# Mutating a nanobody against a TraR/DksA family regulator

The target is a putative bacterial transcriptional regulator of the TraR/DksA family.

Target sequence: MTKEQRQKIKEKIIQDLDAMQKEIDELQDKIKPIAPDCSLGRLTRQEMMQEQQVNEHALHEAQIRVNKLKYAIQKIGKDGYGICAECEEEIIFGRLMLLPESTHCVACISQLNR

Starting nanobody, numbered sequentially along its chain: EVQLVESGGGVVQPGGSLRLSCAASGFTLSHYNSYWYRQAAGIERELIASILPHGFAFYVKSVKGRFTISRDNSENTMYLQMNSLRAEDTGLYYCATGPDGYGYPSGPSHWGQGTLVTVSS

A model of the two together, with the target as the first chain:
Amino acid sequence: MTKEQRQKIKEKIIQDLDAMQKEIDELQDKIKPIAPDCSLGRLTRQEMMQEQQVNEHALHEAQIRVNKLKYAIQKIGKDGYGICAECEEEIIFGRLMLLPESTHCVACISQLNR
Amino acid sequence: EVQLVESGGGVVQPGGSLRLSCAASGFTLSHYNSYWYRQAAGIERELIASILPHGFAFYVKSVKGRFTISRDNSENTMYLQMNSLRAEDTGLYYCATGPDGYGYPSGPSHWGQGTLVTVSS
């Protein structure tokens, strides 16, 4: 992987971290406590509790991705970044530009799903 | 064949502890995201904890501080230590794993069959 490719991926990581922080902030606003008599005119209490559970799961997943991106930015300048953890083949540049936190190539992911 | 097998469930009193195990075969557990989910009667499965390949762990609010996820790479097994158990922790507990190679949220691709935890006096 060239210096130019590494720099482009690093810029992508920074962009994705900024976007993920905004998403986390929005999700944290959505999971505020539901008052017993509040919002009954729009959704039932049961539906609001189910929606809050979905938002908490989304927040958990967003926090996972932020951690993976922070790990990737620490690795970007080191040998081994962009190498599949399973088969040790290089992960193609296009995949890393879409998902710079990736640790597996498409082939190994496909094999696991079989 | 990829397999995940949970064990360690049982009946405990409120305030008690249990340690769940999830043994993996057919793949290296530490190369992928690993998860614990639980399902109470009449409710969808909920994600409660996850551990990443580099060892960082995440918890939902309802279990944070009481549950600890961990992994033993030499035994290809992950664990869920559950302390200060409450009645609302009753449910079927599943381990799961997913490569998450397409970013978040791709979710688990493989699941265990579940182990039952009952918290009752």
């Amino acid at each position: 992987m060239t210096k130019e490719q590494r720099q482009k991926i690093k810029e992508k990581i920074i962009q994705d971290l900024d976007a993920m922080q905004k998403e986390i902030d929005e999700l944290q606003d959505k999971i505020k406590p539901i008052a017993p008599d509040c919002s009954l005119g729009r959704l039932t209490r049961q539906e609001m509790m189910q929606e809050q559970q979905v938002n908490e799961h989304a927040l958990h997943e967003a926090q996972i991705r932020v951690n993976k991106l922070k790990y990737a930015i620490q690795k970007i300048g080191k040998d081994g970044y962009g190498i599949c953890a399973e088969c040790e083949e290089e992960i193609i540049f296009g995949r890393l530009m879409l998902l710079p936190e990736s640790t597996h190539c498409v082939a190994c992911i496909s094999q696991l799903n079989r | 064949e990829v397999q995940l097998v949970e064990s360690g469930g049982g009946v405990v009193q409120p305030g008690g502890s249990l340690r769940l195990s999830c043994a993996a075969s057919g793949f290296t557990l530490s190369h992928y995201n690993s998860y614990w989910y639980r399902q109470a009667a009449g409710i969808e499965r909920e994600l409660i904890a996850s551990i990443l390949p580099h060892g960082f762990a995440f918890y939902v609010k309802s279990v944070k501080g009481r549950f600890t996820i961990s992994r033993d790479n030499s035994e290809n097994t992950m664990y869920l230590q559950m302390n200060s158990l409450r009645a609302e922790d009753t449910g079927l507990y599943y381990c799961a794993t997913g490569p998450d190679g397409y970013g978040y949220p791709s979710g688990p691709s493989h699941w265990g069959q579940g182990t039952l935890v009952t918290v009752s006096s």

Every verdict on binding comes from scoring a predicted interface, so structures and outcomes alike are computed, not measured.

## Round 1

What happens when the binder's CDR3 takes D100Y+G103L?

Predicted affinity is lower, so the starting design remains the current lead. Binder D100 forms a salt bridge with target K68, while G103 grazes target L99. The variant cannot be placed reliably, and either the lost charge or the added bulk could be responsible.

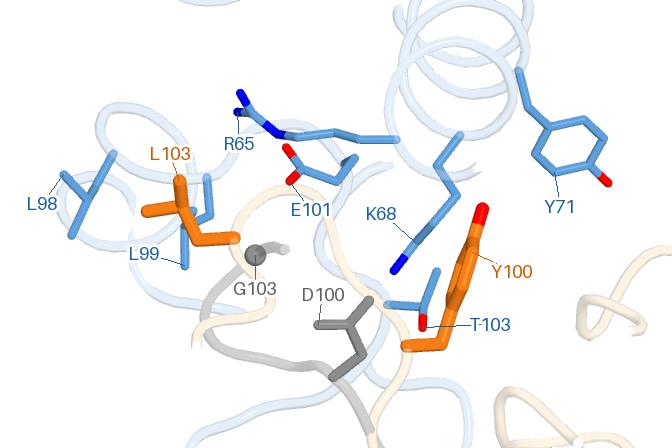
D100Y+G103L is laid onto the earlier pose near target K68 and L99, with old side chains gray, new ones orange and target residues blue. Dashes in these pictures mark polar contacts in a single prediction; the text goes by what most predictions agree on, which may be fewer bonds.

## Round 2

How does G103Y fare on its own?

It is superior by the score and becomes the current lead. Where glycine only brushes target L99, tyrosine lies against both L99 and R65 and hydrogen bonds to the arginine. These contacts plausibly explain the gain, although others shift too: binder Y37 gains a hydrogen bond to target H57, and binder Y104 loses one to target E23.

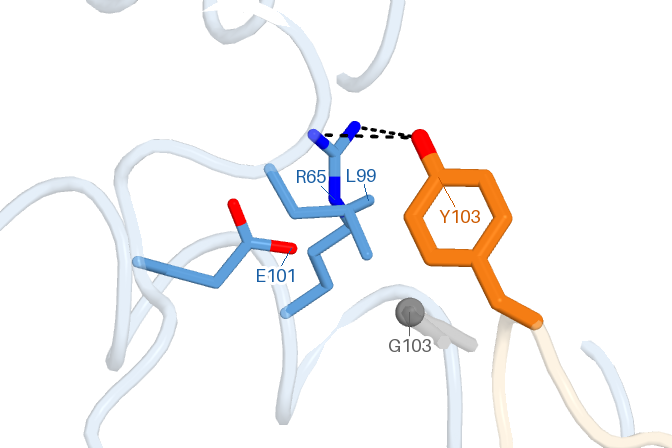
G103Y appears beside target R65, L99 and E101, with the old binder laid onto the new pose.

## Round 3

With Y103 in place, what does D100Y do alone?

The design is far less likely to bind, by the model, and is dropped. Binder D100 sits near a like charge, target E101, but also pairs with target K68. Tyrosine yields no dependable pose, suggesting that the salt bridge outweighs the repulsion or that the ring does not fit.

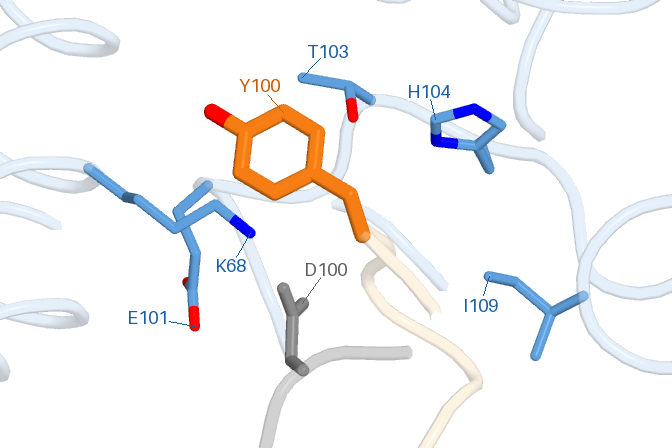
D100Y is laid onto the earlier pose near target K68 and E101.

## Round 4

What comes of N33D+P99A, in CDR1 and CDR3?

Predicted affinity is higher, and both mutations are kept. The hydrogen bond from binder N33 to target K68 becomes a salt bridge from D33, while binder D100 switches from K68 to target R95. Each acid now has its own positive partner. Binder A99 keeps proline's contact with target I109 and trades target N113 for H104. Either mutation could supply the gain.

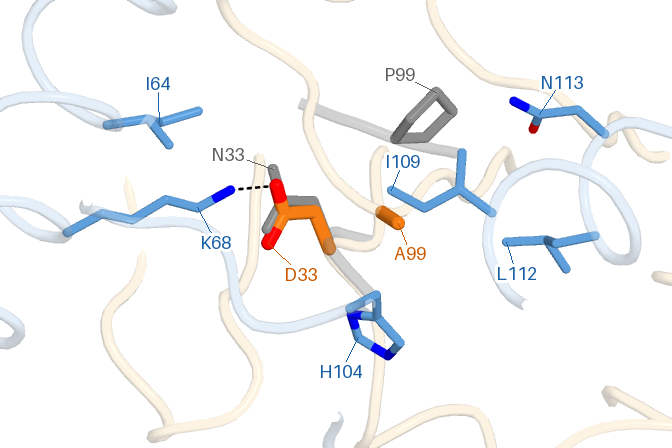
N33D+P99A is shown with target K68, H104, I109 and N113.

## Round 5

How does the binder respond to Y32F+L52Y in CDR1 and CDR2?

The pair is far inferior by the score and is discarded. In the current lead, Y32 hydrogen bonds to target E86 and rests on target H104 and L112, while binder L52 fits against target I64, N67 and K68. Phenylalanine lacks the bonding hydroxyl, and tyrosine may crowd the target helix, but without a trustworthy pose both explanations are tentative.

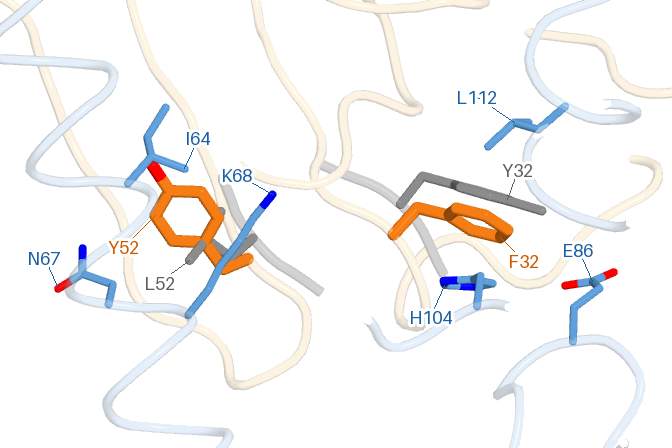
Y32F+L52Y is shown with target I64, N67, K68, E86, H104 and L112.

## Round 6

What if Y103A+Y104L removes two neighboring rings from CDR3?

Predicted affinity is about the same, and the current lead stays. Binder Y103 contacts target R65 and L99, and Y104 contacts target I109, whereas neither replacement has a steady partner. The contacts do not explain why this loss is tolerated.

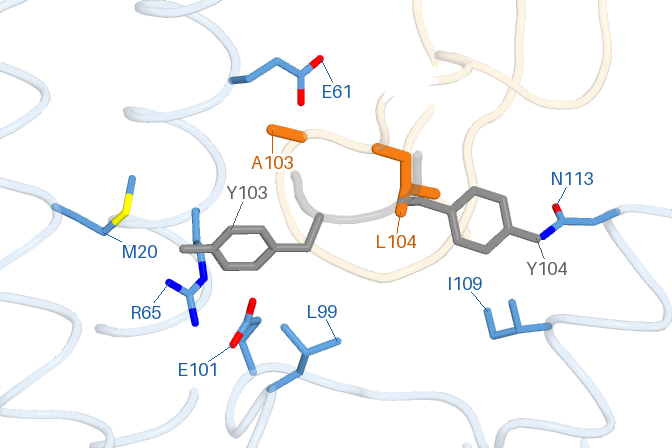
Y103A+Y104L is shown near target R65, L99 and I109.

## Round 7

Does the much larger side chain of A99W change things in CDR3?

By the score it makes little difference, and it is not kept. Binder A99 nestles against target H104 and I109, while tryptophan only skims target K68. The extra surface finds no substantial packing.

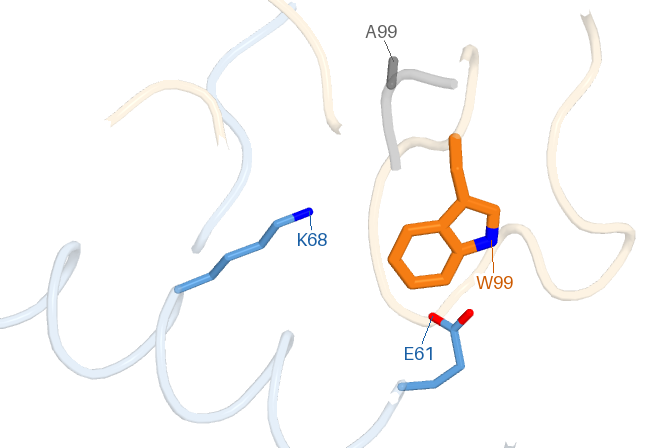
A99W appears near target E61 and K68, with the old binder laid onto the new pose.

## Round 8

Where does Y104T+H110I, also in CDR3, leave the design?

It is about as likely to bind, by the model, so the current lead holds. Binder T104 gives up tyrosine's contact with target I109. Binder I110 still touches target L112 but loses histidine's hydrogen bond to that residue's backbone. Neither lost interaction appears essential.

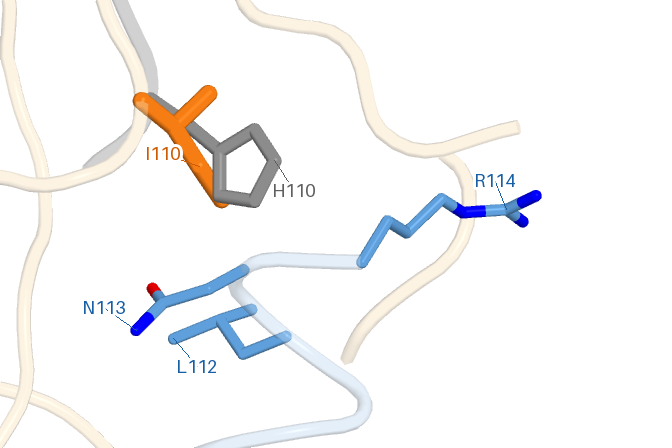
H110I is shown beside target L112, N113 and R114.

## Round 9

What does the smaller, more polar side chain of L52T do in CDR2?

The result is roughly level by the score, and leucine stays. Threonine only brushes target I64 and N67, where leucine sits against both and K68. Elsewhere, binder Y32 loses its hydrogen bond to target E86, while new contacts, including binder F27 with target L112, may compensate.

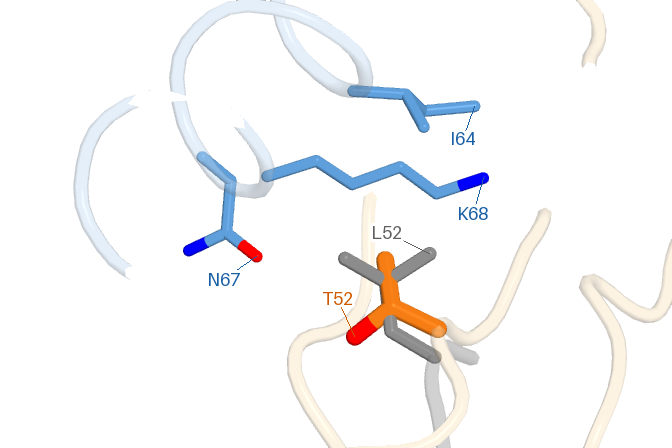
L52T is shown against target I64, N67 and K68.

## Round 10

How does swapping one CDR3 ring for another with Y104H turn out?

Predicted affinity hardly moves, and the mutation is set aside. The binder's tyrosine leans on target I109, whereas the histidine just reaches target N113. Again, tyrosine seems dispensable here.

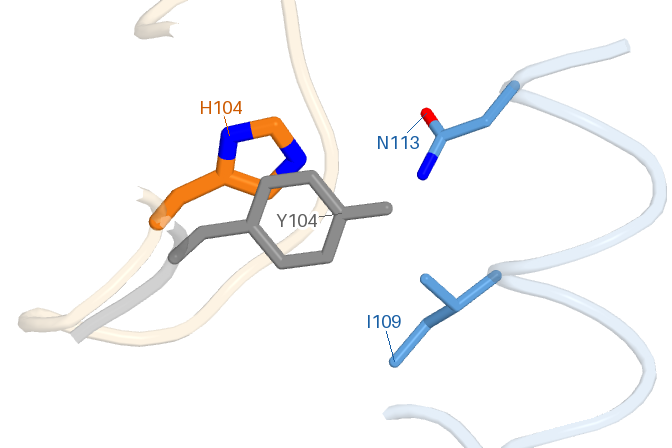
Binder mutation Y104H is shown near target I109 and N113.

## Round 11

What follows when F58Y adds a hydroxyl in CDR2?

The design is more likely to bind, by the model, and becomes the current lead. Binder F58 lies along target H60, Q63, I64 and N67, while Y58 retains only H60 and Q63. A more polar ring may suit these polar neighbors, but no new hydrogen bond appears, and the contacts leave the gain unexplained.

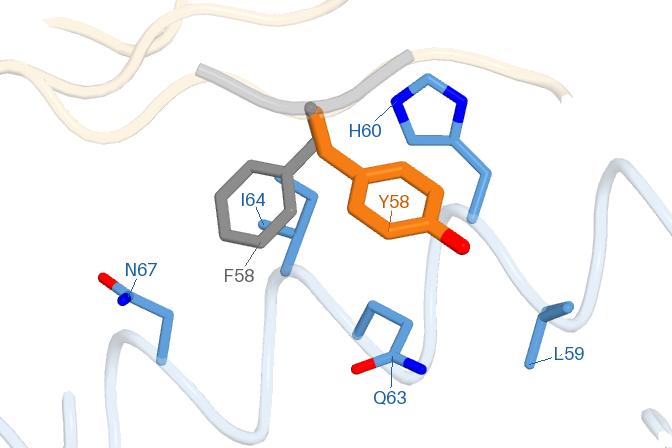
F58Y is shown along target H60, Q63, I64 and N67.

## Round 12

What happens when Y102G removes a CDR3 side chain entirely?

The variant is inferior by the score, so tyrosine stays. Binder Y102 has no steady partner in the current lead. Glycine lightly touches target K68, L99 and E101, and binder Y103 gains packing against target R65. Lost contacts therefore do not explain the decline, though glycine may make the loop too flexible.

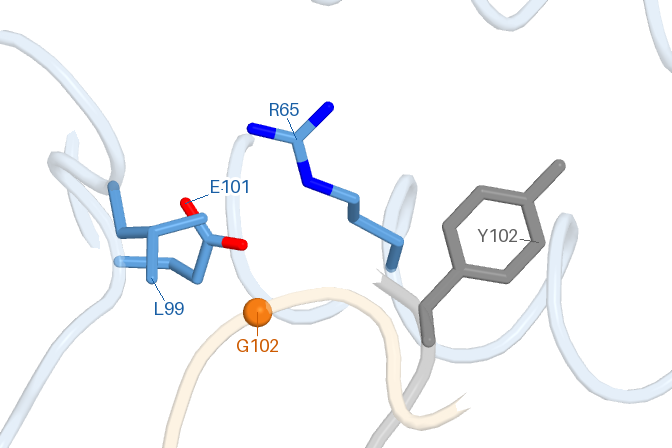
Y102G appears near target R65, L99 and E101, with the old binder laid onto the new pose.

## Round 13

How does A57T+Y104L, spanning CDR2 and CDR3, compare?

Its predicted affinity is higher, and both mutations enter the current lead. Neither position touches the target steadily before or after, but binder Y103 gains packing against target R65. The benefit may be indirect, through loop shape, and cannot be assigned to either mutation.

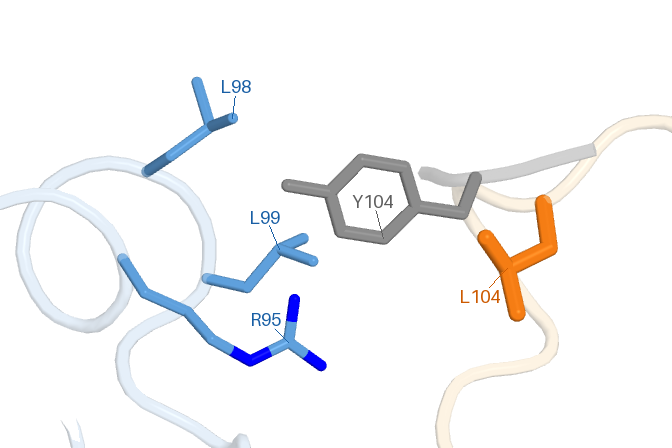
Y104L is shown near target R95, L98 and L99.

## Round 14

What is the effect of P53T+Y103S in the same two loops?

The model rates this design less likely to bind, and it is dropped. Binder position 53 has no lasting target contact with either residue. Serine at 103 loses tyrosine's hydrogen bond to target R65 and its packing with R65 and L99. That loss could matter, as could removing proline's restraint on CDR2.

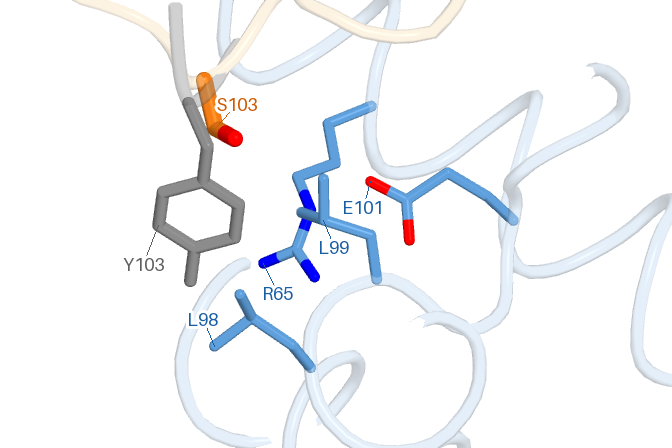
Y103S is shown near target R65, L99 and E101.

## Round 15

What does G98R do by putting a positive charge near the start of CDR3?

Predicted affinity is far lower, and glycine stays. Binder G98 grazes target L112, while arginine forms a salt bridge with target E61. Binder H31 also gains a hydrogen bond to the backbone of target A85, but binder S50 loses contact with target I64. The new bonds do not explain the drop; perhaps the loop needs glycine's small size or backbone freedom.

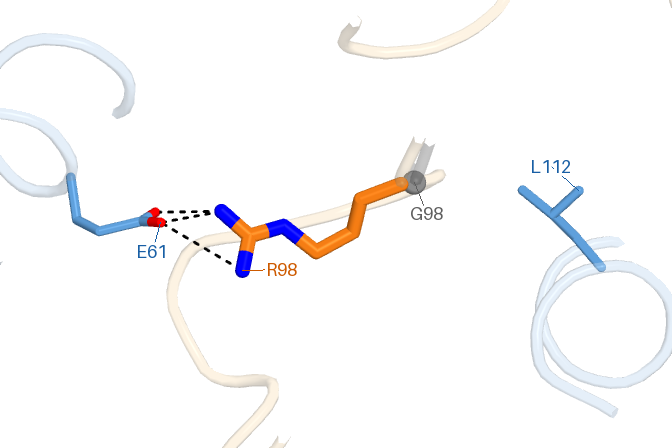
G98R is shown with target E61 and L112.

## Round 16

How does Y103A perform as a single mutation?

It comes out about even by the score and is not adopted. Alanine keeps contact with target L99 but loses tyrosine's packing and hydrogen bond with target R65. The earlier gain from G103Y may thus owe something to simply replacing glycine, although the surrounding design has since changed.

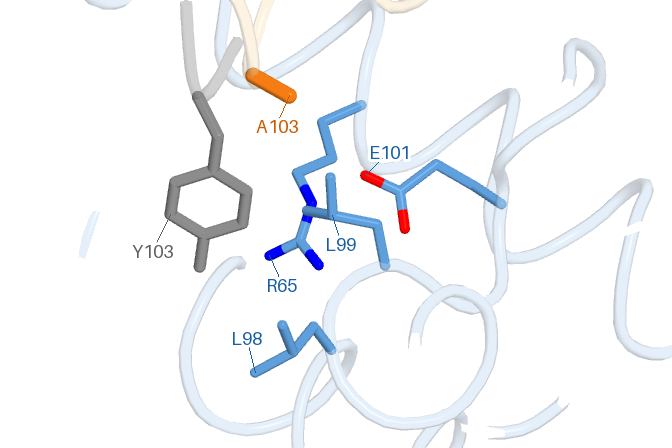
Y103A is shown beside target R65 and L99.

## Round 17

What about the adjacent CDR3 mutations Y102F+Y103S?

Predicted affinity is essentially unchanged, and the current lead remains. In that lead, Y102 now rests against target M20, E61, A62 and R65 and hydrogen bonds to target E23. Phenylalanine keeps only E61. Binder S103 exchanges tyrosine's contacts for a hydrogen bond to target E101, and binder F56 picks up target I64, which may offset the losses. Serine's tolerance here casts suspicion on P53T in round 14, without isolating it.

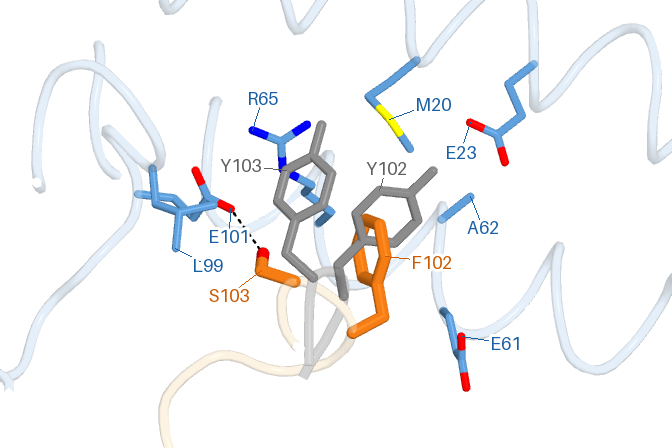
Y102F+Y103S is shown with target M20, E23, E61, R65 and E101.

## Round 18

How does CDR2 respond to S50T+H54L?

By the score the variant is far inferior, and it is discarded. Binder S50 hydrogen bonds to target H60 and fits against H60 and I64, while binder H54 hydrogen bonds to target N67 and rests on Y71. The model finds no reliable placement for the variant. Threonine's extra methyl may crowd the helix, and leucine cannot replace histidine's hydrogen bond, but their effects cannot be separated.

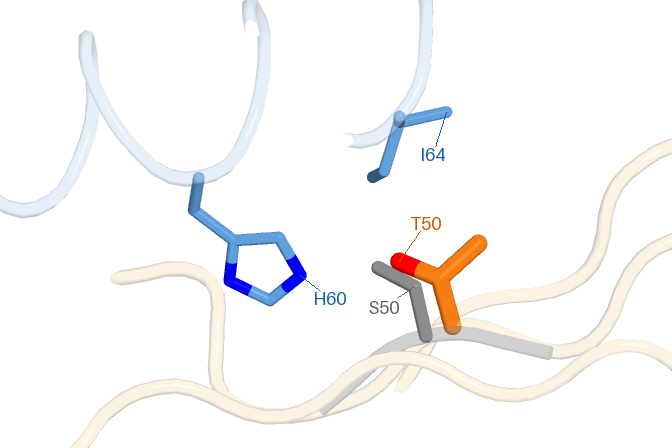
S50T is shown against target H60 and I64.

## The resulting design

The best design is the lead from round 13, carrying N33D+A57T+F58Y+P99A+G103Y+Y104L. Its predicted affinity is far higher than that of the starting design, and its interface is modelled with moderate confidence.

Final sequence: EVQLVESGGGVVQPGGSLRLSCAASGFTLSHYDSYWYRQAAGIERELIASILPHGFTYYVKSVKGRFTISRDNSENTMYLQMNSLRAEDTGLYYCATGADGYYLPSGPSHWGQGTLVTVSS

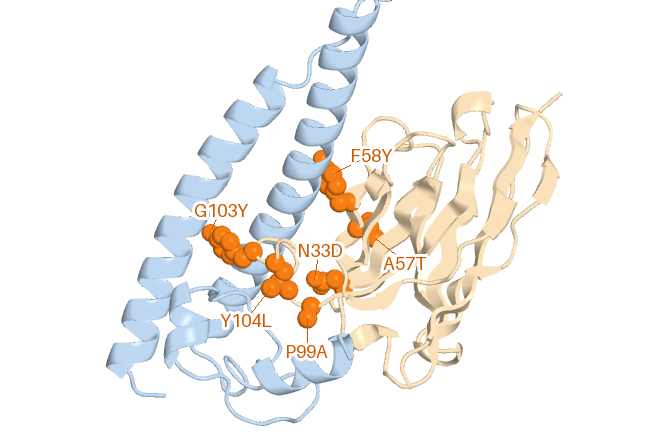
The whole final complex shows the target in pale blue and the binder in pale orange, with side chains that differ from the start as orange spheres.

## What this target wants from a binder

The predictions favor acids facing the target's positive residues, with binder D33 at target K68 and binder D100 at target R95. In CDR1, H31 and Y32 provide hydrogen-bonding rings for target E86. Along the target helix from H60 to Y71, the favored CDR2 has small, polar S50, modestly sized L52, hydrogen-bonding H54 and tyrosine over phenylalanine at 58.

In CDR3, the predictions favor glycine at 98, an aromatic residue over glycine at 102, and tyrosine over glycine at 103, facing target R65 and L99. Alanine serves about as well at 103 in the best design, and binder positions 99, 104 and 110 tolerate the alternatives tried.

The model argues most clearly against G98R and D100Y, and also against Y102G. It disfavors Y32F+L52Y, S50T+H54L and, less strongly, P53T+Y103S, with those warnings applying to each pair as a whole.